Substitutions in an antibody Fv directed at a phage head-tail connector protein

A glutamate projects from a helix of the target and hydrogen-bonds to the backbone of two consecutive leucines in the antibody's third heavy-chain loop. The target is a phage head-tail connector protein from the Bacillus subtilis group. All structures and effects described here come from a structure prediction model, and real binding may differ.

Target sequence: MQSLVNVKTLIPIKKDDVSKDDILILLIKRAEETVLGYCNLDELKPGMLSIVEDIAIIYYRNRRVQNLKGQTKGSLSETYRDDLPPTIYKRLNRFRRLKMA

Starting Fv: VH: EVQLVESGGGLVQPGGSLKLSCAASGFTFGEYYINWVRQAPGKGLEWVARIDTKAYNYDTYYADSVKDRFTISRDDSKNTAYLQMNNLKTEDTAVYYCARTTGFLLNPFRYWGQGTLVTVSS VL: QTVVTQEPSLTVSPGGTVTLTCGSSTGAITAADTINWVQQKPGQAPRGLIGSTSYKFSGTPARFSGSLLGGKAALTLSGVQPEDEAEYYCLLSSYSTQVFGGGTKLTVL

The two are predicted to dock like this:
């Protein structure tokens, strides 16, 4: 899967270090679902791949910080919230479709 | 409308060769991976091959059953993918579908062609 | 050499509930595995229903749901309709290969 290879390169994590692959796959899945939900799409468009990867890296780094500092908010799921940088939303807005009843 | 149309199927003797085409329309072809999936008569689906996009160096992947005999390729200028099948065997008899996918984990196999029949028989 | 195993056939009454399963020869299927579900009605080309274990495409009827169950992927149909009679394939994807299950023929009686 190309997203996993790209995300590992950008963090960075060595290609042959598979110790984080399972958590990264889960975070990439969450990033894909976030993008679909925000953009109101039924299919990811190929131009979104780098955005999904950047979101997954943000999720990964936030999860590591929360794990090191412990649970200050009482929920581990806070890593998956929509506290994404404004530039991420700006990039996503080009793909966003208004939900029509 | 997303369309994938396979062609080039037919009757061929064991040891022969055949080249299939997958003509695409209704989407930006060069942005999508193309897969071949086959279905022997009365049997299930079997993934055969994938070719990636230019951004990923047109990398190719094959099922073990066809490795070294089949070659997948694409011509983005013609919106067409190909499957070159060499040294054909009777077990290669199937309807061959093309399907588009992406590099996402949500790899849906949502859109398929209608298929083209390849019969390998003495 | 991975083998993906599905029930060969299942029968359900209209309005009933049925669960199709998908297992791997290499071990338990987890949330880190990439599982898709594909439907093929008689005489038709296949179509995708569910990606990434549980993600329904917008054209997939609400009665379909995907999940993990006891180390297997599961496709559950609640309130089955006659038009759901079809063959259902799970697909286990990796970076370099993709393996379909043998398919489940669902009969609606």
């Amino acid at each position: 899967m190309q997203s996993l290879v790209n995300v590992k390169t950008l963090i960075p994590i060595k290609k042959d270090d598979v110790s984080k692959d399972d958590i990264l796959i889960l975070l990439i899945k969450r990033a894909e679902e976030t993008v679909l939900g925000y953009c109101n799409l039924d299919e990811l468009k190929p131009g979104m791949l780098s955005i999904v990867e950047d979101i997954a890296i943000i999720y990964y780094r936030n999860r590591r910080v929360q794990n090191l500092k412990g649970q200050t908010k009482g929920s581990l799921s806070e890593t998956y919230r929509d506290d994404l940088p404004p530039t991420i939303y700006k990039r996503l807005n080009r793909f966003r479709r208004l939900k029509m009843a | 409308e997303v369309q994938l149309v396979e062609s080039g199927g037919g009757l061929v003797q064991p040891g022969g060769s055949l080249k299939l085409s997958c003509a695409a329309s209704g989407f930006t072809f060069g942005e999508y991976y193309i897969n071949w999936v086959r279905q022997a008569p009365g049997k299930g689906l079997e993934w055969v091959a994938r070719i990636d996009t230019k951004a990923y160096n047109y990398d190719t992947y094959y099922a073990d059953s066809v490795k070294d005999r089949f070659t997948i390729s694409r011509d983005d200028s013609k919106n067409t993918a190909y499957l070159q099948m060499n040294n054909l065997k009777t077990e290669d008899t199937a309807v061959y579908y093309c399907a588009r996918t992406t590099g996402f984990l949500l790899n849906p196999f949502r859109y398929w062609g209608q298929g083209t029949l390849v019969t390998v028989s003495s | 050499q991975t083998v993906v195993t599905q029930e060969p056939s299942l029968t359900v009454s209209p309005g009933g509930t049925v669960t199709l399963t998908c297992g791997s020869s290499t071990g338990a299927i987890t949330a880190a595995d990439t599982i898709n579900w594909v439907q093929q009605k008689p005489g038709q080309a296949p179509r995708g229903l569910i990606g990434s274990t549980s993600y329904k495409f917008s054209g997939t009827p609400a009665r379909f749901s995907g999940s993990l169950l006891g180390g297997k992927a599961a496709l559950t149909l609640s309130g089955v309709q006659p038009e759901d009679e079809a063959e259902y394939y799970c697909l286990l994807s990796s970076y370099s290969t993709q393996v379909f299950g043998g398919g489940t023929k669902l009969t609606v009686l």

Numbering is sequential along each chain and follows no antibody scheme. The glutamate is target E32, and the leucines are heavy L105 and L106 in CDR-H3. Beside them, heavy F104 lies against a largely hydrophobic patch that includes target L44, P46, M48, L49 and V52. Heavy R100 and R110 form salt bridges with target E43 and D42, respectively. This Fv is the initial running best.

The first design combines light Y55H in CDR-L2 with light S94G in CDR-L3. The tyrosine rests on target L36, while the serine has no consistent contact. Predicted affinity is higher, and both substitutions are carried forward. The histidine lies against target D42 and hydrogen-bonds to its backbone, and the glycine grazes target M1. Light S58 adds a backbone hydrogen bond to target D42, and heavy L106 shifts its packing from target E32 to L44. Better polar pairing with this loop may explain the gain, but neither substitution can be credited alone.

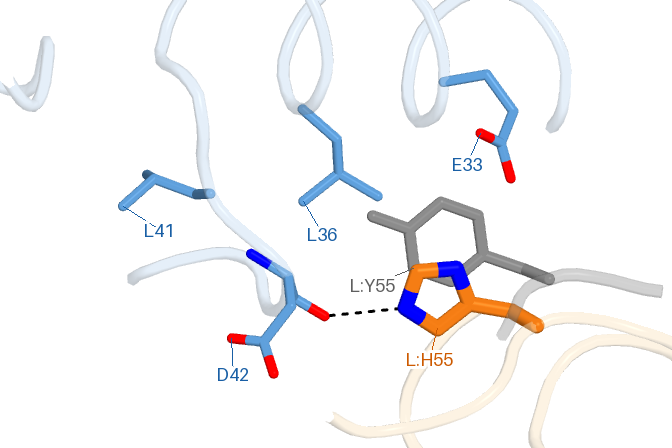
Light Y55H near target L36 and D42, with the old side chain gray, the new one orange and target residues blue. In every panel, a dashed line is a polar contact in that particular model; the text goes by what most predictions agree on, which may be fewer bonds.

Heavy Y111F removes the hydroxyl from a CDR-H3 tyrosine that only brushes target E43. The change is predicted to be tolerated, and the running best stands. Phenylalanine makes the same marginal contact, suggesting that the hydroxyl contributes little.

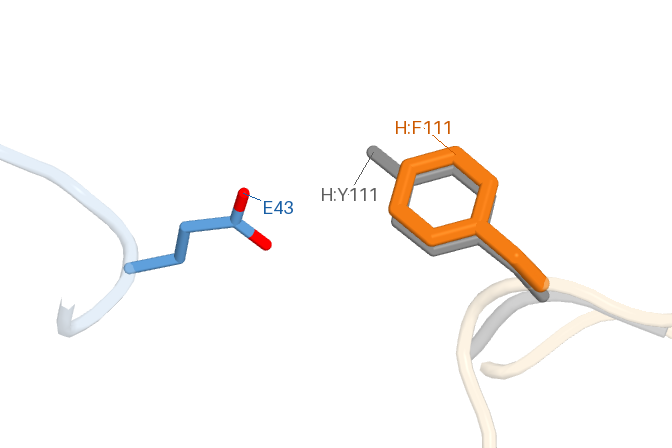
Heavy Y111F beside target E43.

Heavy G103P replaces a CDR-H3 glycine whose backbone hydrogen-bonds to target S3. This substitution is predicted to be advantageous and joins the running best. Proline gives up those bonds but sets its ring against target Q2 and L49. The added packing, perhaps helped by a stiffer loop, appears to outweigh the loss.

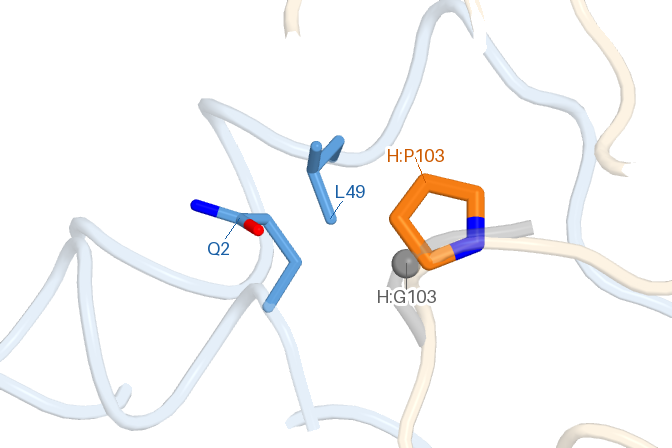
Heavy G103P with target Q2 and L49.

Heavy L105Y alters the leucine that sits among target M1, I25, I28 and K29. Predicted affinity is about the same, so leucine stays. Tyrosine keeps the backbone bond to target E32 and most of the packing, but leaves M1. Heavy L106 also loses target L44, and light Y95 loses target V5. The site seems to accommodate the ring without profiting from it.

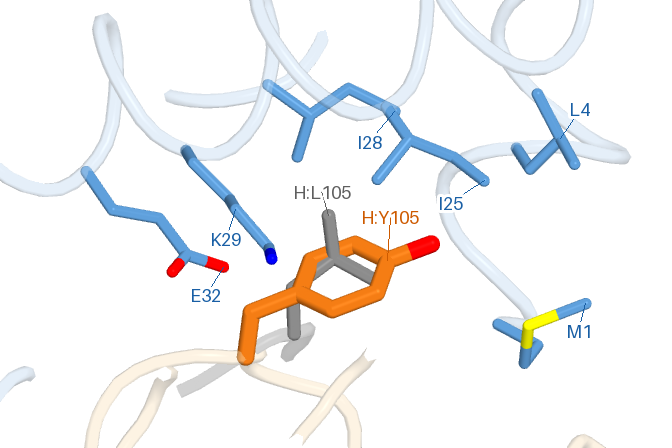
Heavy L105Y among target M1, I25, I28, K29 and E32.

The next design pairs heavy Y56N in CDR-H2 with light T53W in CDR-L2. The tyrosine contacts target Q2 and L49 and hydrogen-bonds to N6, whereas the threonine just reaches target K29. The pair is predicted to be tolerated and is not kept. Asparagine only skims target Q2, and tryptophan remains marginal at K29. Light H55 loses target D42 as light S58 settles against it, and heavy L106 moves from target L44 back to E32. These contacts do not explain why the losses cost so little.

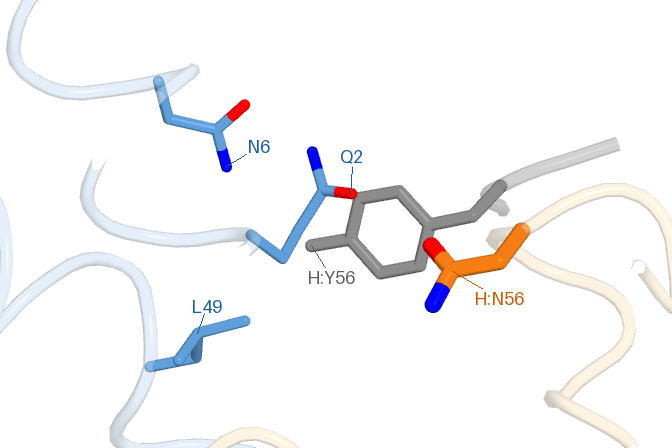
Heavy Y56N with target Q2, N6 and L49.

In CDR-L1, light A31Y enlarges an alanine whose backbone hydrogen-bonds to target K29. Predicted affinity is lower, and alanine is retained. The backbone bond survives, but the ring gains no steady contact and light Y95 parts from target V5. Poorly accommodated bulk is a possible cause, though the contacts give no clear answer.

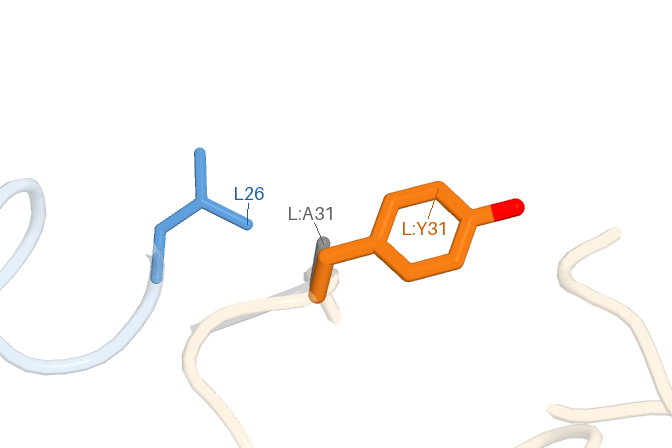
Light A31Y near target L26.

Heavy E31D shortens a CDR-H1 side chain that leans on target P46. With predicted affinity essentially unchanged, the running best keeps glutamate. Aspartate reaches the same proline, so the extra methylene seems unimportant.

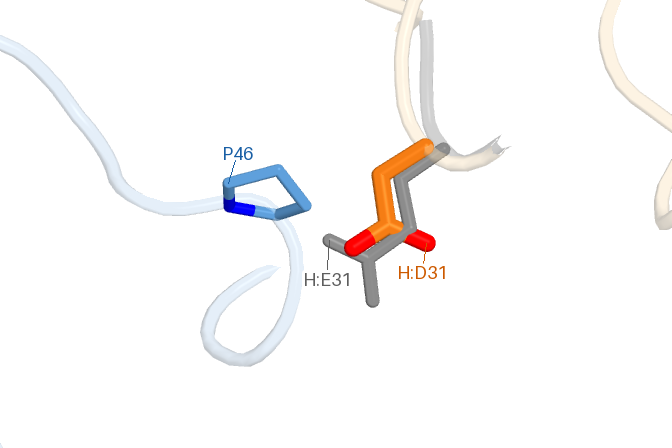
Heavy E31D beside target P46.

Heavy L105Y returns, now with light D33N in CDR-L1. The leucine contacts target M1, I25, I28 and K29, and the aspartate's backbone bonds to K29. Together they are predicted to be tolerated, and neither is adopted. Both new residues preserve these contacts, although light H55 loses target D42 and light Y95 loses target V5. A bond made through the backbone plausibly has little need of the aspartate's charge.

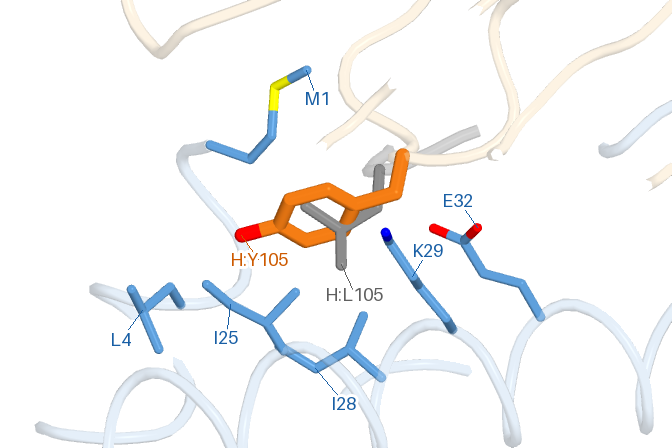
Heavy L105Y with target M1, I25, I28, K29 and E32.

Another design joins heavy Y111H to light Y95L. The heavy-chain tyrosine grazes target E43, while the light-chain one, in CDR-L3, covers target M1 and V5 and hydrogen-bonds to Q2. Predicted affinity holds level, leaving the running best in place. Histidine stays marginal at target E43, and leucine keeps only M1. The contacts from light 95 to target Q2 and V5 may therefore be dispensable.

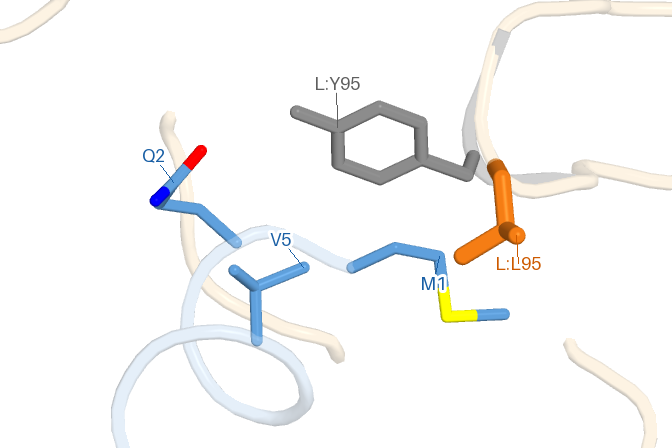
Light Y95L with target M1, Q2 and V5.

Heavy Y111R puts a positive charge where tyrosine scarcely meets target E43. It is predicted to be tolerated and is not carried forward. Arginine forms a salt bridge with that glutamate, while light H55 loses its packing against target D42. A new ion pair may do little more than repay the cost of stripping water from its charges.

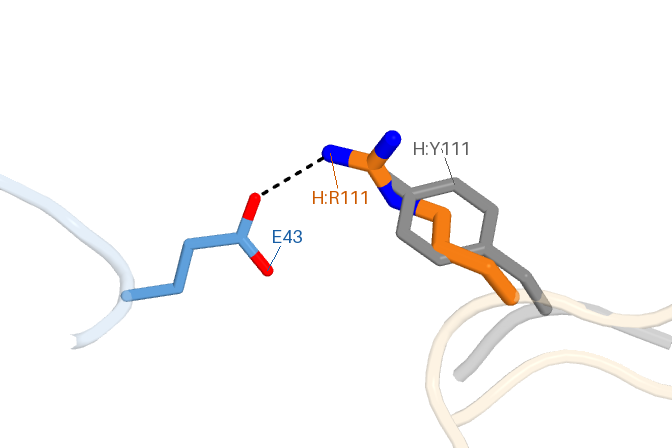
Heavy Y111R beside target E43.

Light T34I changes a CDR-L1 threonine in faint contact with target M1 and K29. Predicted affinity is higher, making this design the running best. Isoleucine rests against target M1, and the backbone of heavy P103 gains a hydrogen bond to target S3. Isoleucine keeps threonine's branched shape but is larger and nonpolar, which probably suits the methionine better.

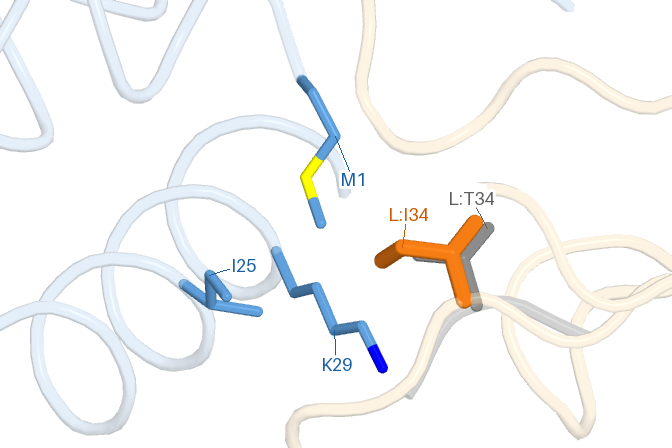
Light T34I with target M1, I25 and K29.

Heavy P103H replaces the proline that now touches target Q2 and L49 and bonds to S3. The substitution is predicted to be damaging, so proline remains. Histidine still meets target Q2 and L49 but loses the hydrogen bond. Because proline outperformed glycine even without that bond, its compact shape or backbone restraint probably matters too.

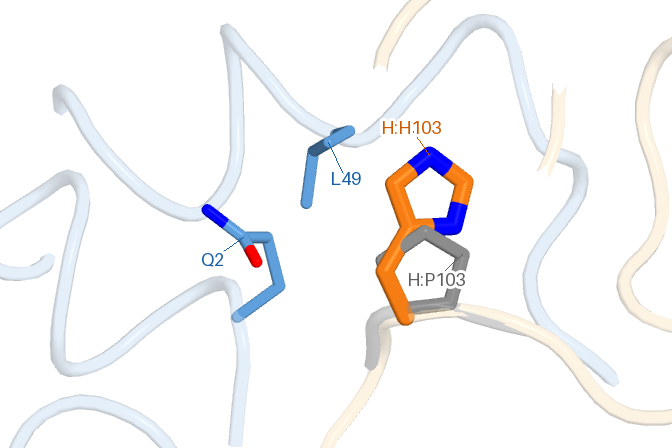
Heavy P103H with target Q2 and L49.

Heavy Y56D puts a small acid in place of the ring that spans target Q2 and L49 and bonds to N6. There is little change in predicted affinity, and tyrosine stays. Aspartate retains only target Q2, against which light Y95 no longer packs. As with asparagine, the result suggests that this tyrosine matters less than its contacts imply.

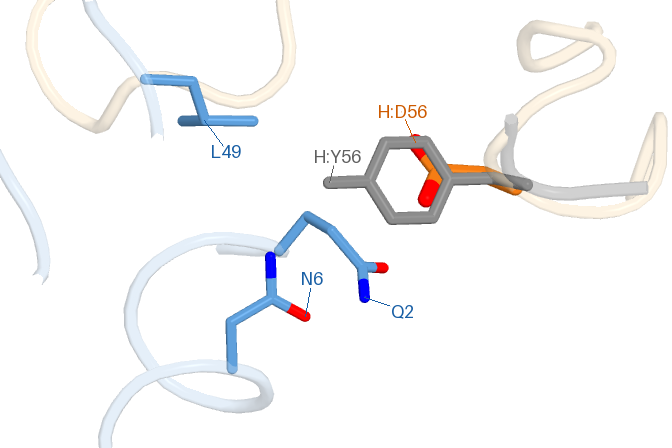
Heavy Y56D with target Q2, N6 and L49.

Light Y95N removes a ring that now lies over target M1, Q2 and V5 and hydrogen-bonds to Q2. The exchange is predicted to be tolerated, and the running best is unaltered. Asparagine, like leucine, contacts only target M1, which appears to be enough at this position.

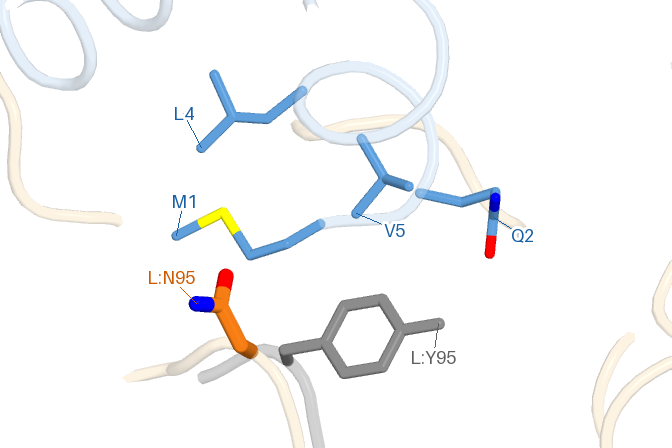
Light Y95N with target M1, Q2 and V5.

Heavy L105F exchanges the leucine, now seated against target M1, I25 and I28, for an aromatic residue. Predicted affinity is lower, and the design is set aside. Phenylalanine keeps those contacts and the backbone bond to target E32, and adds K29, while heavy F104 gains target E32. However, heavy P103 loses target Q2 and S3, and heavy Y56 loses its bond to target N6. The ring may displace its neighbours. Size alone cannot be the reason, since tyrosine was tolerated, but those designs lacked light I34, which may leave less room around target M1.

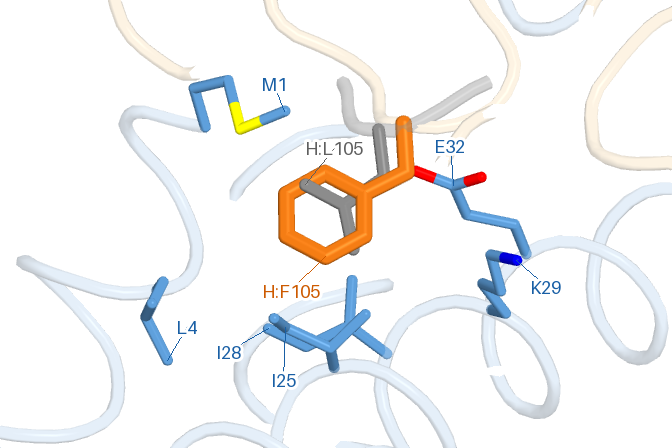
Heavy L105F among target M1, I25, I28, K29 and E32.

In CDR-H1, heavy Y33P replaces a tyrosine that only brushes target Q2. This is predicted to be damaging and is not kept. Proline makes no lasting target contact, heavy P103 loses target Q2 and S3, and light Y95 loses its hydrogen bond to Q2. Losses in other loops suggest that the tyrosine, or the backbone shape it allows, supports the binding surface.

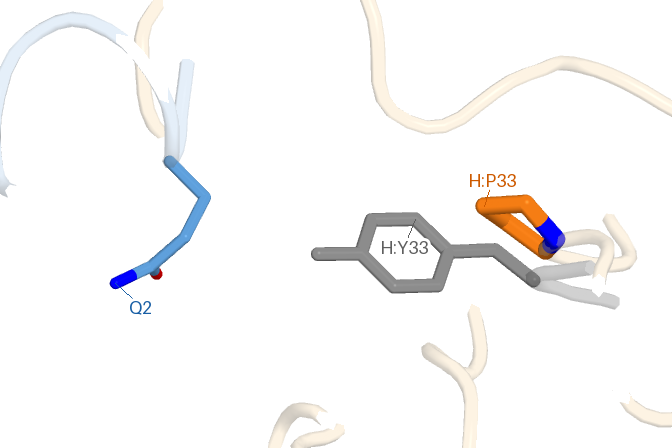
Heavy Y33P near target Q2.

Light T53S trims a methyl group from the threonine at the fringe of target K29. Predicted affinity is much the same, and threonine stays. Serine is equally peripheral, as tryptophan was, so this position seems to ask little of its side chain.

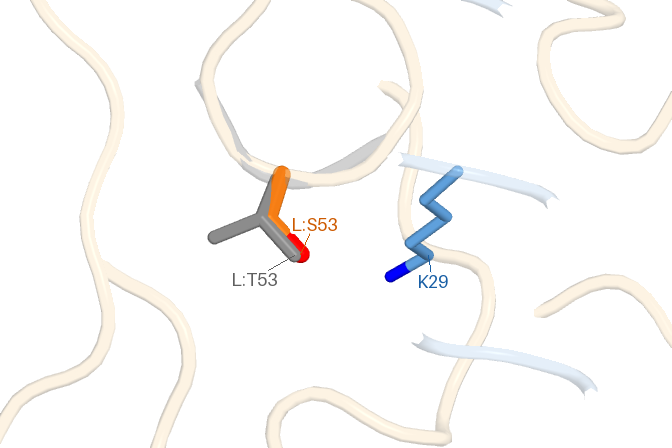
Light T53S near target K29.

The best design overall carries heavy G103P with light T34I, Y55H and S94G. Its predicted affinity is far higher than that of the starting Fv, and its interface is modelled with confidence.

Final Fv: VH: EVQLVESGGGLVQPGGSLKLSCAASGFTFGEYYINWVRQAPGKGLEWVARIDTKAYNYDTYYADSVKDRFTISRDDSKNTAYLQMNNLKTEDTAVYYCARTTPFLLNPFRYWGQGTLVTVSS VL: QTVVTQEPSLTVSPGGTVTLTCGSSTGAITAADIINWVQQKPGQAPRGLIGSTSHKFSGTPARFSGSLLGGKAALTLSGVQPEDEAEYYCLLSGYSTQVFGGGTKLTVL

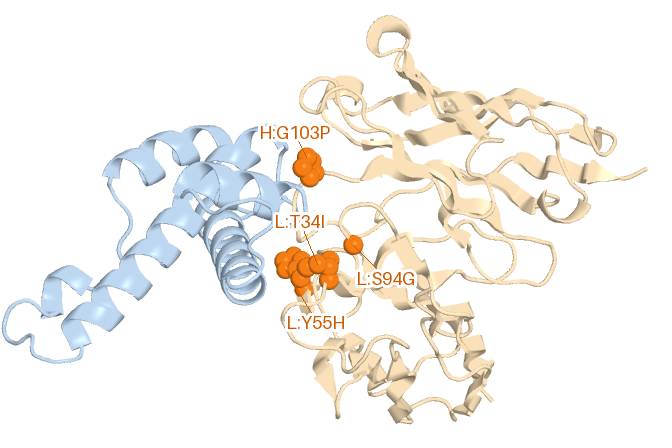
The final complex, with the target pale blue, the Fv pale orange and side chains that differ from the start shown as orange spheres.

The predictions favor an interface centred on CDR-H3: proline at heavy 103 against target Q2 and L49, the ring of heavy F104 on the hydrophobic patch, and leucines at heavy 105 and 106 offering their backbone to target E32. Heavy R100 and R110 meet the acidic target loop at D42 and E43, although they, like heavy F104 and L106, are never varied here. On the light chain, the predictions favor a branched nonpolar residue at 34 against target M1, and a hydrogen-bonding histidine at 55 together with glycine at 94.

Heavy 31, 56 and 111 and light 33, 53 and 95 accept the alternatives tried without predicted gain. The changes to avoid are histidine at heavy 103, phenylalanine at heavy 105, proline at heavy 33 and a bulky tyrosine at light 31.